Q: The target, an ESAT-6-like protein from Chloroflexota, presents helices rich in nonpolar side chains, with charged ones scattered alongside. How can a binder cover that greasy surface while accommodating the charges? The starting point is an 88-residue minibinder.

Target: MSAPIIQSHYDELAAIGRTFERYADELNAMQRLMTNCLDQLRRGGWRGEGAEAFYDEMLDSVLPALMRLRHALQDAAFSTKQIVHTLSRAELEAAQLFG

Starting binder: LNLDEIEDDVKPAATALIKAYKKFVKDLDEDDQEILAKLMKAAPDDDDDDDDDDMVSPVRLKGKIIIAITKIAFLLSKLEKLISKIKQ

This is the structural model for those sequences.
Amino acid sequence: MSAPIIQSHYDELAAIGRTFERYADELNAMQRLMTNCLDQLRRGGWRGEGAEAFYDEMLDSVLPALMRLRHALQDAAFSTKQIVHTLSRAELEAAQLFG
Amino acid sequence: LNLDEIEDDVKPAATALIKAYKKFVKDLDEDDQEILAKLMKAAPDDDDDDDDDDMVSPVRLKGKIIIAITKIAFLLSKLEKLISKIKQ
């Protein structure tokens, strides 16, 4: 009776975990793209007080903050997998007791 | 599941991104702004990144950075909504 409902909840939780992992991958891709573009602009001579302020904000604040967020998303994705595994085992044990 | 860690990291990232964006836009002249606005309209979902290694123009590089910043801002917004949904 409750197996389809419980499987639906596991599927939802797993989907959330996959979304966290996908967002982490997207952040990584954008970081690499921006780093490459920043390097090319600096080598290409876009300089001056305004340009250097932008580079500094990107390198000192933006990129480190995105790296921390990416790490947090990866950790959450891993935790989601562990929760699904733990709940699946608990359900199986309960079904064995009542079944 | 450590949603608090994610929430604690989203706000500083958004703040830093807004600061960087303001600095970027502040240093653009009128010609750069006009060209970048046209680039943002012309390629909303571009797939022409196949061979753009060493000869990319400065305006196009600036355009790629703005697009990436915009995509990250959108992702941060989606992430905040997802966390709210999970918490309710």
């Amino acid at each position: 009776m409750s197996a389809p409902i419980i499987q639906s909840h596991y599927d939802e939780l797993a989907a959330i975990g996959r979304t966290f992992e996908r967002y982490a991958d997207e952040l990584n891709a954008m970081q690499r793209l921006m780093t490459n573009c920043l390097d090319q602009l600096r080598r290409g001579g876009w300089r001056g007080e305004g340009a250097e302020a932008f580079y500094d904000e990107m390198l000192d604040s933006v990129l480190p903050a995105l790296m921390r967020l990416r790490h947090a998303l990866q950790d959450a994705a891993f935790s989601t997998k562990q929760i699904v595994h733990t709940l699946s085992r608990a359900e199986l044990e309960a079904a064995q007791l009542f079944g | 599941l450590n949603l608090d860690e994610i929430e604690d990291d989203v706000k500083p990232a958004a703040t830093a991104l807004i600061k960087a964006y303001k600095k970027f836009v502040k240093d653009l002249d009128e010609d750069d702004q006009e060209i970048l606005a046209k680039l943002m309209k012309a390629a909303p979902d571009d797939d022409d990144d196949d061979d753009d290694d060493d000869m990319v123009s400065p305006v196009r590089l600036k355009g790629k950075i703005i697009i990436a910043i915009t995509k990250i801002a959108f992702l941060l917004s989606k992430l905040e909504k997802l966390i709210s949904k999970i918490k309710q």

A: It lays two helices against the site: helix 1, including positions 3 to 27, and helix 3, including 58 to 86. Position 1 sits in a loop. Every structure and binding effect here is computed, not measured. Mutated residues are always the binder's, and the partners they touch are the target's.

Q: The first trial is D9E and K19R. D9 lies against target R68 and L69, and K19 against E57. Does the binder hold on any differently?

A: Yes, it is predicted to hold better, and becomes the running best. E9 forms a salt bridge with R68 and R19 with E57, probably because the longer side chains reach those charges more easily.

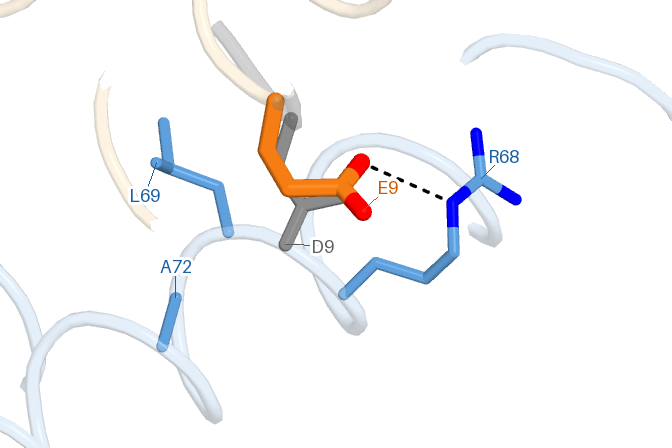
D9E beside target R68, L69 and A72, with the old side chain gray, the new one orange and target residues blue. Dashes in these pictures mark polar contacts in a single prediction; the text counts only contacts that most of the models share.

Q: Would L3M, E9D and I65K make it better? L3 touches F20, E9 pairs with R68, and I65 nestles against C37, L38 and F54.

A: Probably not; it looks far worse, and no reliable bound arrangement emerges. Burying lysine in a nonpolar patch is a likely cause, though the mutations are not separated.

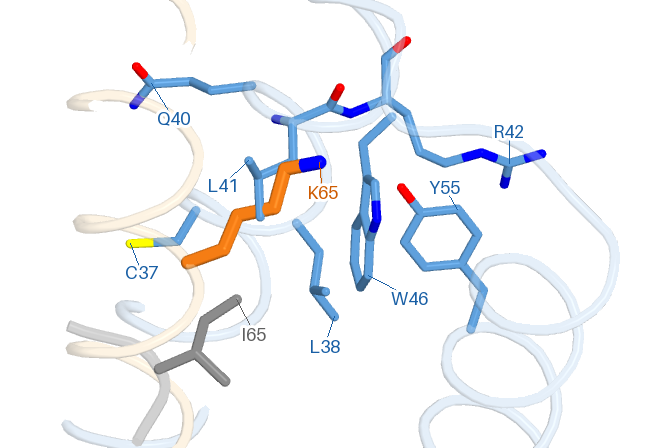
I65K laid onto the earlier pose, near target C37, L38 and L41.

Q: Is the E5D, L17V, I69F version better than the running best? E5 touches A72 near the target's like-charged D75; L17 grazes V62, and I69 grazes M34.

A: No, they are predicted to be on par. F69 reaches M34, F54 and M58, while D5 and V17 make only marginal contact. Binder A20 and K23 lose contacts, perhaps cancelling the gain.

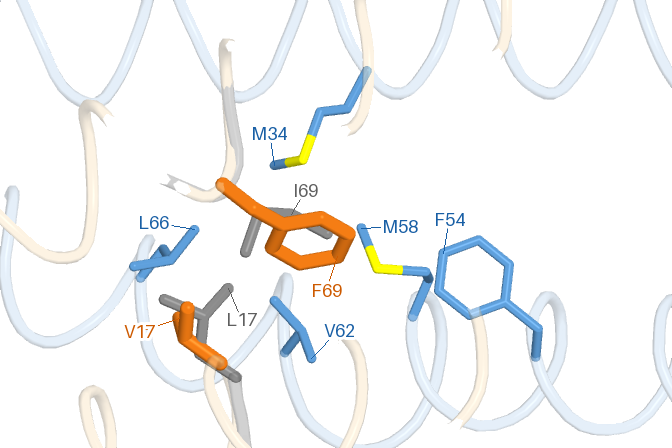
I69F and L17V near target M34, F54, M58 and V62.

Q: With A13W, A20S and F24E, does the hold change? A13 skims A65 and L66, A20 meets F54 and E57, and F24 rests on W46 and F54.

A: Yes, the predicted hold is far weaker. W13 settles against A65 and L66, but S20 has no lasting contact and E24 loses W46. Polar side chains seem ill suited to this aromatic patch.

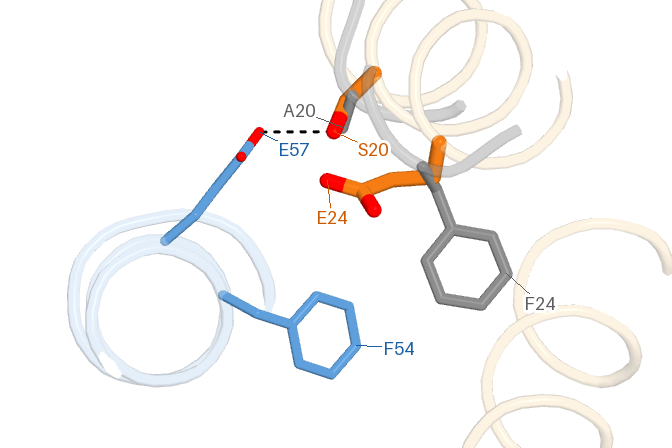
F24E and A20S near target F54 and E57, with the old binder laid onto the new pose.

Q: Would A20V and I65R help? A20 sits against F54 and E57, and I65 against C37, L38 and F54.

A: Probably not; the prediction is far worse, with no dependable placement on the target. A charge at binder position 65 is again the suspect, since burying it means stripping away its water.

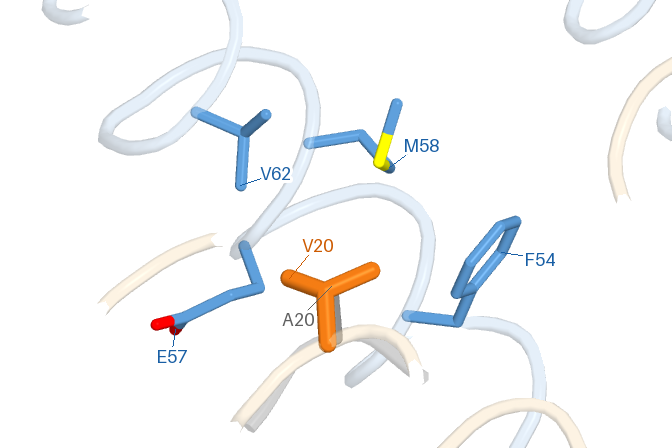
A20V near target F54, E57, M58 and V62.

Q: Does the A20R, F24Q, K71H version beat the running best? A20 contacts F54 and E57, F24 covers W46 and F54, and K71 lies on M30.

A: No, it is predicted to bind more poorly. R20 gains a salt bridge with E57, but Q24 loses W46 and H71 hardly reaches M30. The lost packing may outweigh the new charge pair.

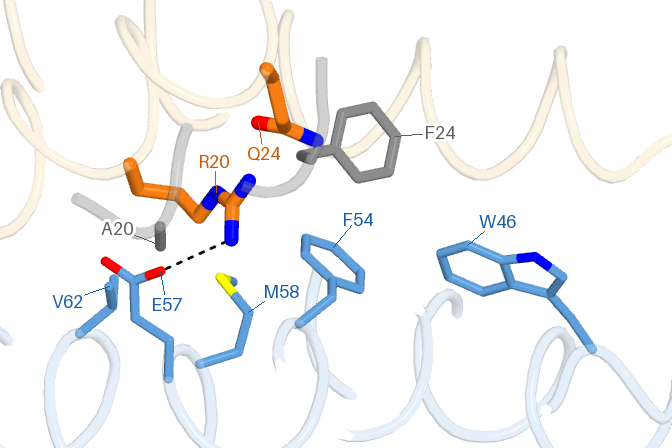
A20R and F24Q near target W46, F54 and E57.

Q: E9 and R19 pair with R68 and E57, and A20 touches F54 and E57. Do E9K, R19K and A20L alter the hold?

A: Not really; the prediction is about the same. Both salt bridges go, while L20 extends to M58 and V62. Added nonpolar contact may compensate, so those bridges appear dispensable in this combination.

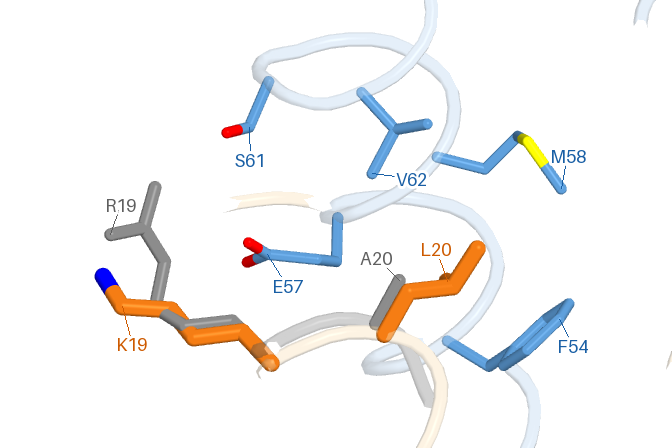
A20L and R19K near target F54, E57, M58 and V62.

Q: Would D27Y and L82N improve it? D27 touches G50 and hydrogen-bonds to the A51 backbone; L82 leans on T19 and F20.

A: Probably not; it looks worse. Y27 gains W46 but gives up the backbone bond, and N82 trades its packing for a hydrogen bond to Y23, possibly a poor exchange.

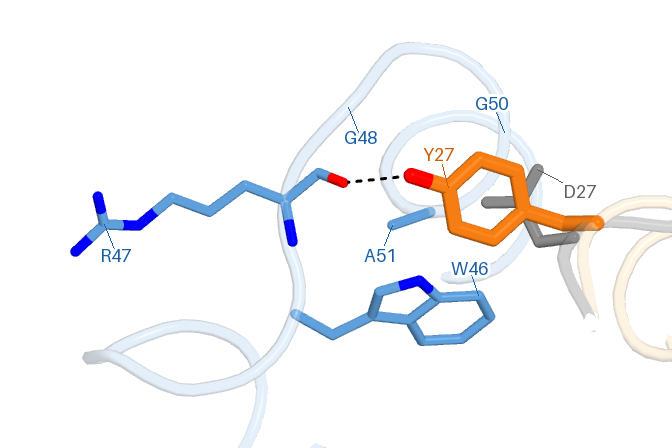
D27Y near target W46, G50 and A51.

Q: Is the E5H, I6Y, A13L version the better binder? E5 touches A72, I6 fits among F20, A72 and L73, and A13 skims A65 and L66.

A: No, it is predicted to be poorer. L13 makes fuller contact, but H5 only brushes A72, and Y6 leaves F20 and L73 for A76. Binder L1 and L3 also lose contacts, suggesting that the bulky ring displaces this end of the chain.

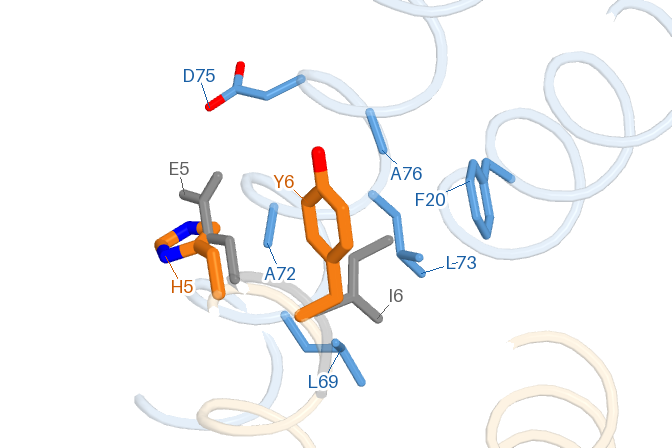
I6Y and E5H near target F20, A72, L73 and A76.

Q: Does it hold differently with L1H, I65E and A68L? L1 touches A76 and T80, I65 meets C37, L38 and F54, and A68 faces M30 and M34.

A: Yes, the predicted hold is far weaker, with no trustworthy complex. Charges of both signs at binder position 65 now accompany large losses, pointing to a need for nonpolar character, although none is tested alone.

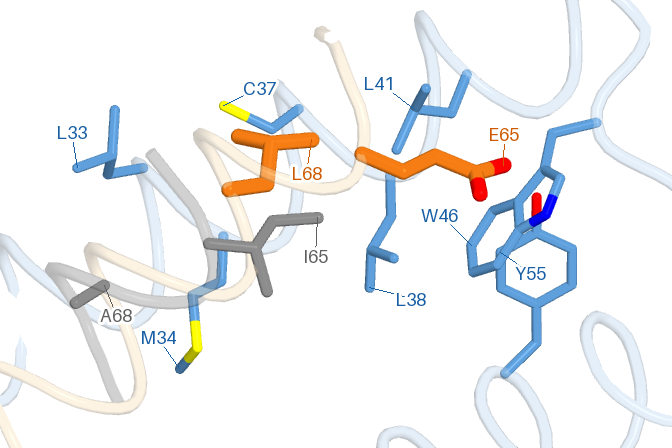
I65E and A68L laid onto the earlier pose, near target M34, C37 and L38.

Q: Would P12E and L75K make it better? P12 just brushes A65, and L75 lies across Y23, E26 and L27.

A: Probably not; it looks unchanged. E12 forms a salt bridge with R68, and K75 forms one with E26 while touching M30. Losing the leucine's packing, and that of binder A68, may offset these gains.

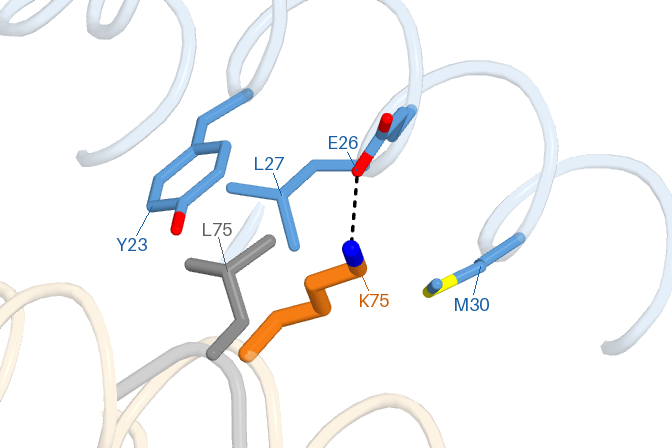
L75K near target Y23, E26, L27 and M30.

Q: Does the E9Y, P58N, L79Q version outdo the running best? E9 pairs with R68, P58 grazes L41, and L79 sits among F20, Y23, L69 and L73.

A: No, its predicted binding is poorer. N58 hydrogen-bonds to the G44 backbone, but Y9 lacks the salt bridge and Q79 loses F20 and L73. An amide probably suits that greasy cluster badly.

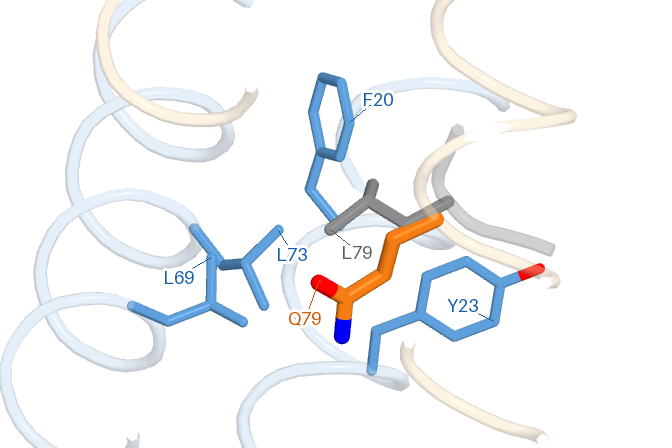
L79Q near target F20, Y23, L69 and L73.

Q: Do A16I and K62E change the hold? A16 faces S61 and V62, and K62 runs along L41 and W46.

A: Yes, it is predicted to loosen. I16 keeps the same partners, while E62 loses W46 and hydrogen-bonds to Y55. Binder R19 and K23 shed contacts, so crowding by isoleucine could matter, as could uncovering the tryptophan.

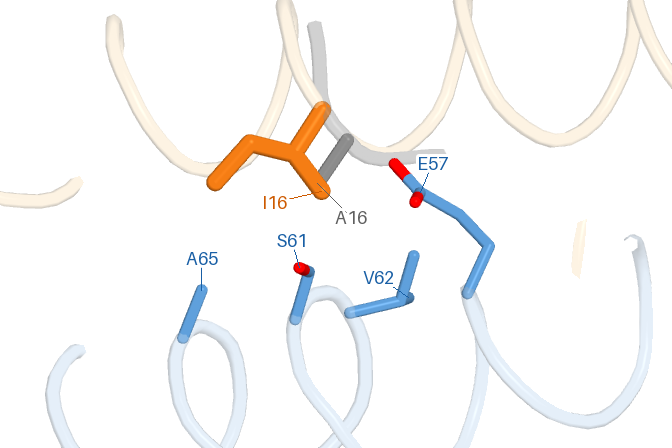
A16I near target E57, S61, V62 and A65.

Q: Would P58H, K71I and L75V help? P58 grazes L41, K71 lies on M30, and L75 covers Y23, E26 and L27.

A: Probably, yes; the prediction improves, making this the running best. H58 rests against L41 and G44, I71 against E26 and M30, and V75 keeps the leucine's partners. Broader packing along helix 3 may explain it.

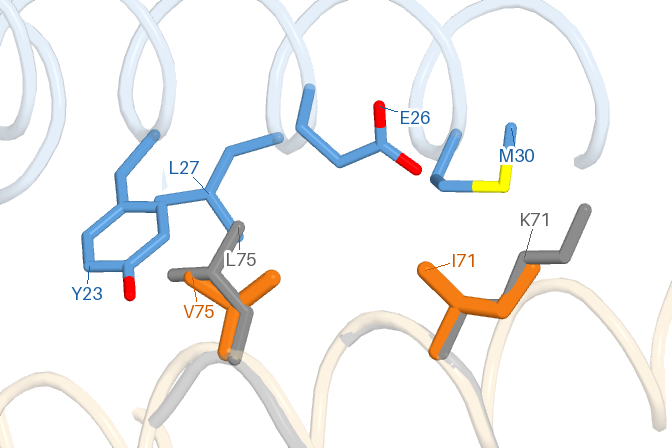
L75V and K71I near target Y23, E26, L27 and M30.

Q: Is the R19Y, F24Q version better still? R19 now pairs with E57 and hydrogen-bonds to S61; F24 covers W46 and F54.

A: No, it is predicted to be far poorer. Y19 scarcely reaches E57, and Q24 loses W46. Every polar replacement of binder F24 loses that tryptophan, suggesting that the aromatic ring matters.

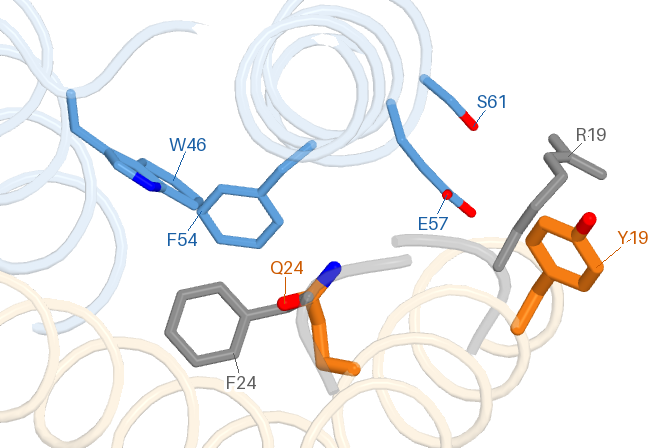
F24Q and R19Y near target W46, F54, E57 and S61.

Q: With P12D, D27A and L79I, does the hold differ? P12 brushes A65, D27 now hydrogen-bonds to W46 and touches G50, and L79 contacts F20, Y23, L69 and L73.

A: Yes, it is predicted to hold better, and becomes the running best. D12 forms a salt bridge with R68, and A27 sits against W46 and G50; either might help. I79 keeps only Y23 and L73 but, unlike glutamine, brings no polar group into the cluster.

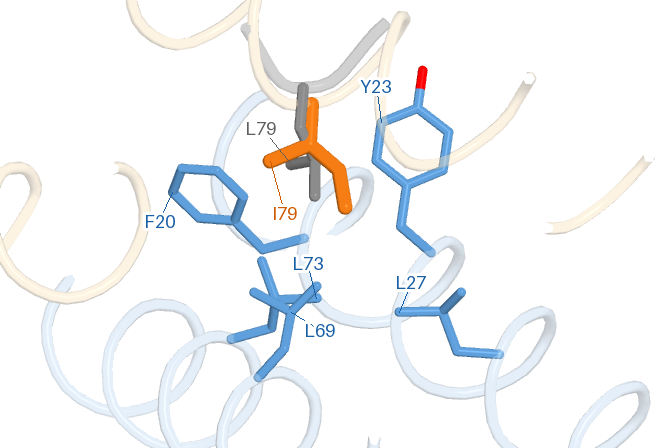
L79I near target F20, Y23, L69 and L73.

Q: Would A27N, V75D and L82T improve on that? A27 touches W46 and G50, V75 covers Y23, E26 and L27, and L82 meets T19 and F20.

A: Probably not; it looks worse. N27 hydrogen-bonds to the G50 backbone and T82 to Y23, but the leucine's packing is gone. The binder's new D75 also loses Y23 and L27 and sits by E26, where repulsion is likely.

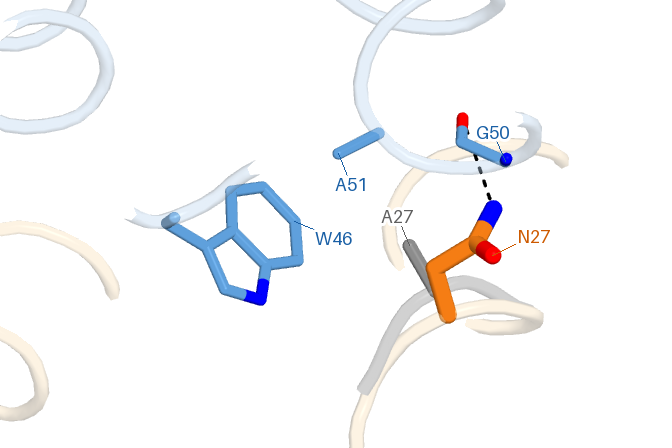
A27N near target W46, G50 and A51.

Q: Is the I18K, I66V, I67V version better than the running best? None of these isoleucines touches the target consistently.

A: No, they are predicted to be level. The replacements also make no lasting contact, which probably explains the tolerance.

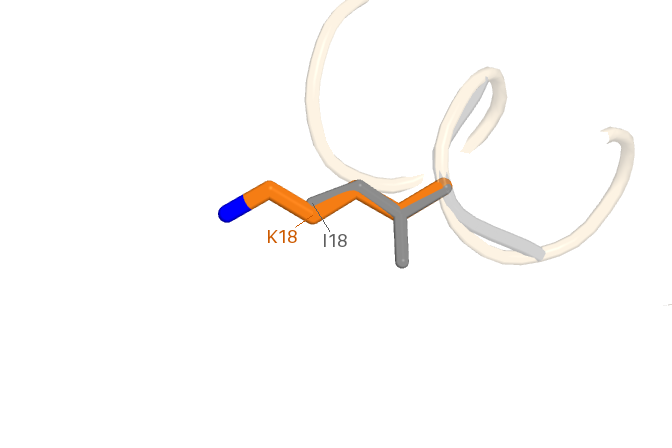
I18K, with no target residue close enough to draw.

Q: Do L1Y and I6M affect the hold? L1 touches A76, and I6 fits among F20, A72 and L73.

A: Yes, the predicted hold is far weaker. Y1 keeps A76 and M6 keeps F20 and L73, though binder positions 5 and 6 both lose A72. These small contact changes do not explain so large a drop.

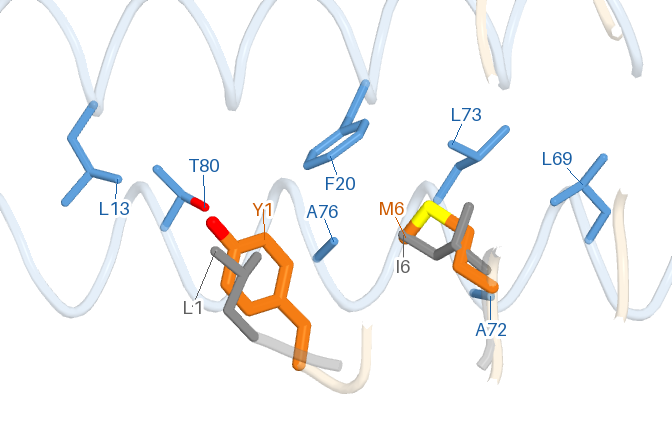
I6M and L1Y near target F20, A72, L73 and A76.

Q: Which design is best overall?

A: The one combining D9E, K19R, P58H, K71I, L75V, P12D, D27A and L79I. It is predicted to bind far better than the start, with a confidently modelled interface.

Final binder: LNLDEIEDEVKDAATALIRAYKKFVKALDEDDQEILAKLMKAAPDDDDDDDDDDMVSHVRLKGKIIIAITIIAFVLSKIEKLISKIKQ

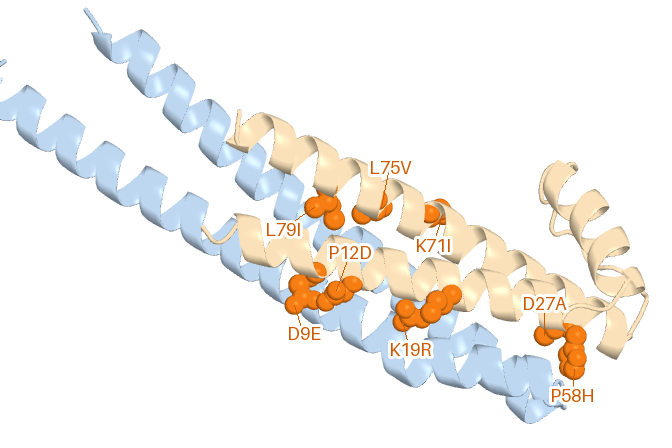
The final complex, with the target pale blue, the binder pale orange and side chains that differ from the start as orange spheres.

Q: What does this target want from a binder?

A: The predictions favor a nonpolar core, though grouped mutations make each position's role an inference. On the binder, that means an aromatic F24 against target W46 and F54, and aliphatic side chains at 6, 65, 79 and 82. They also favor small residues at 16 and 27, and packing from H58, I71 and V75. Around that core, they favor acids at binder 9 and 12 facing target R68, and bases at 19 and 23 facing target E57.

They disfavor charge at binder 65, polar replacements at 24, 79 and 82, an acid at 75 beside target E26, and the replacements tried for L1 and I6. Extra hydrogen bonds or salt bridges seem unlikely to improve predicted binding when they cost core packing.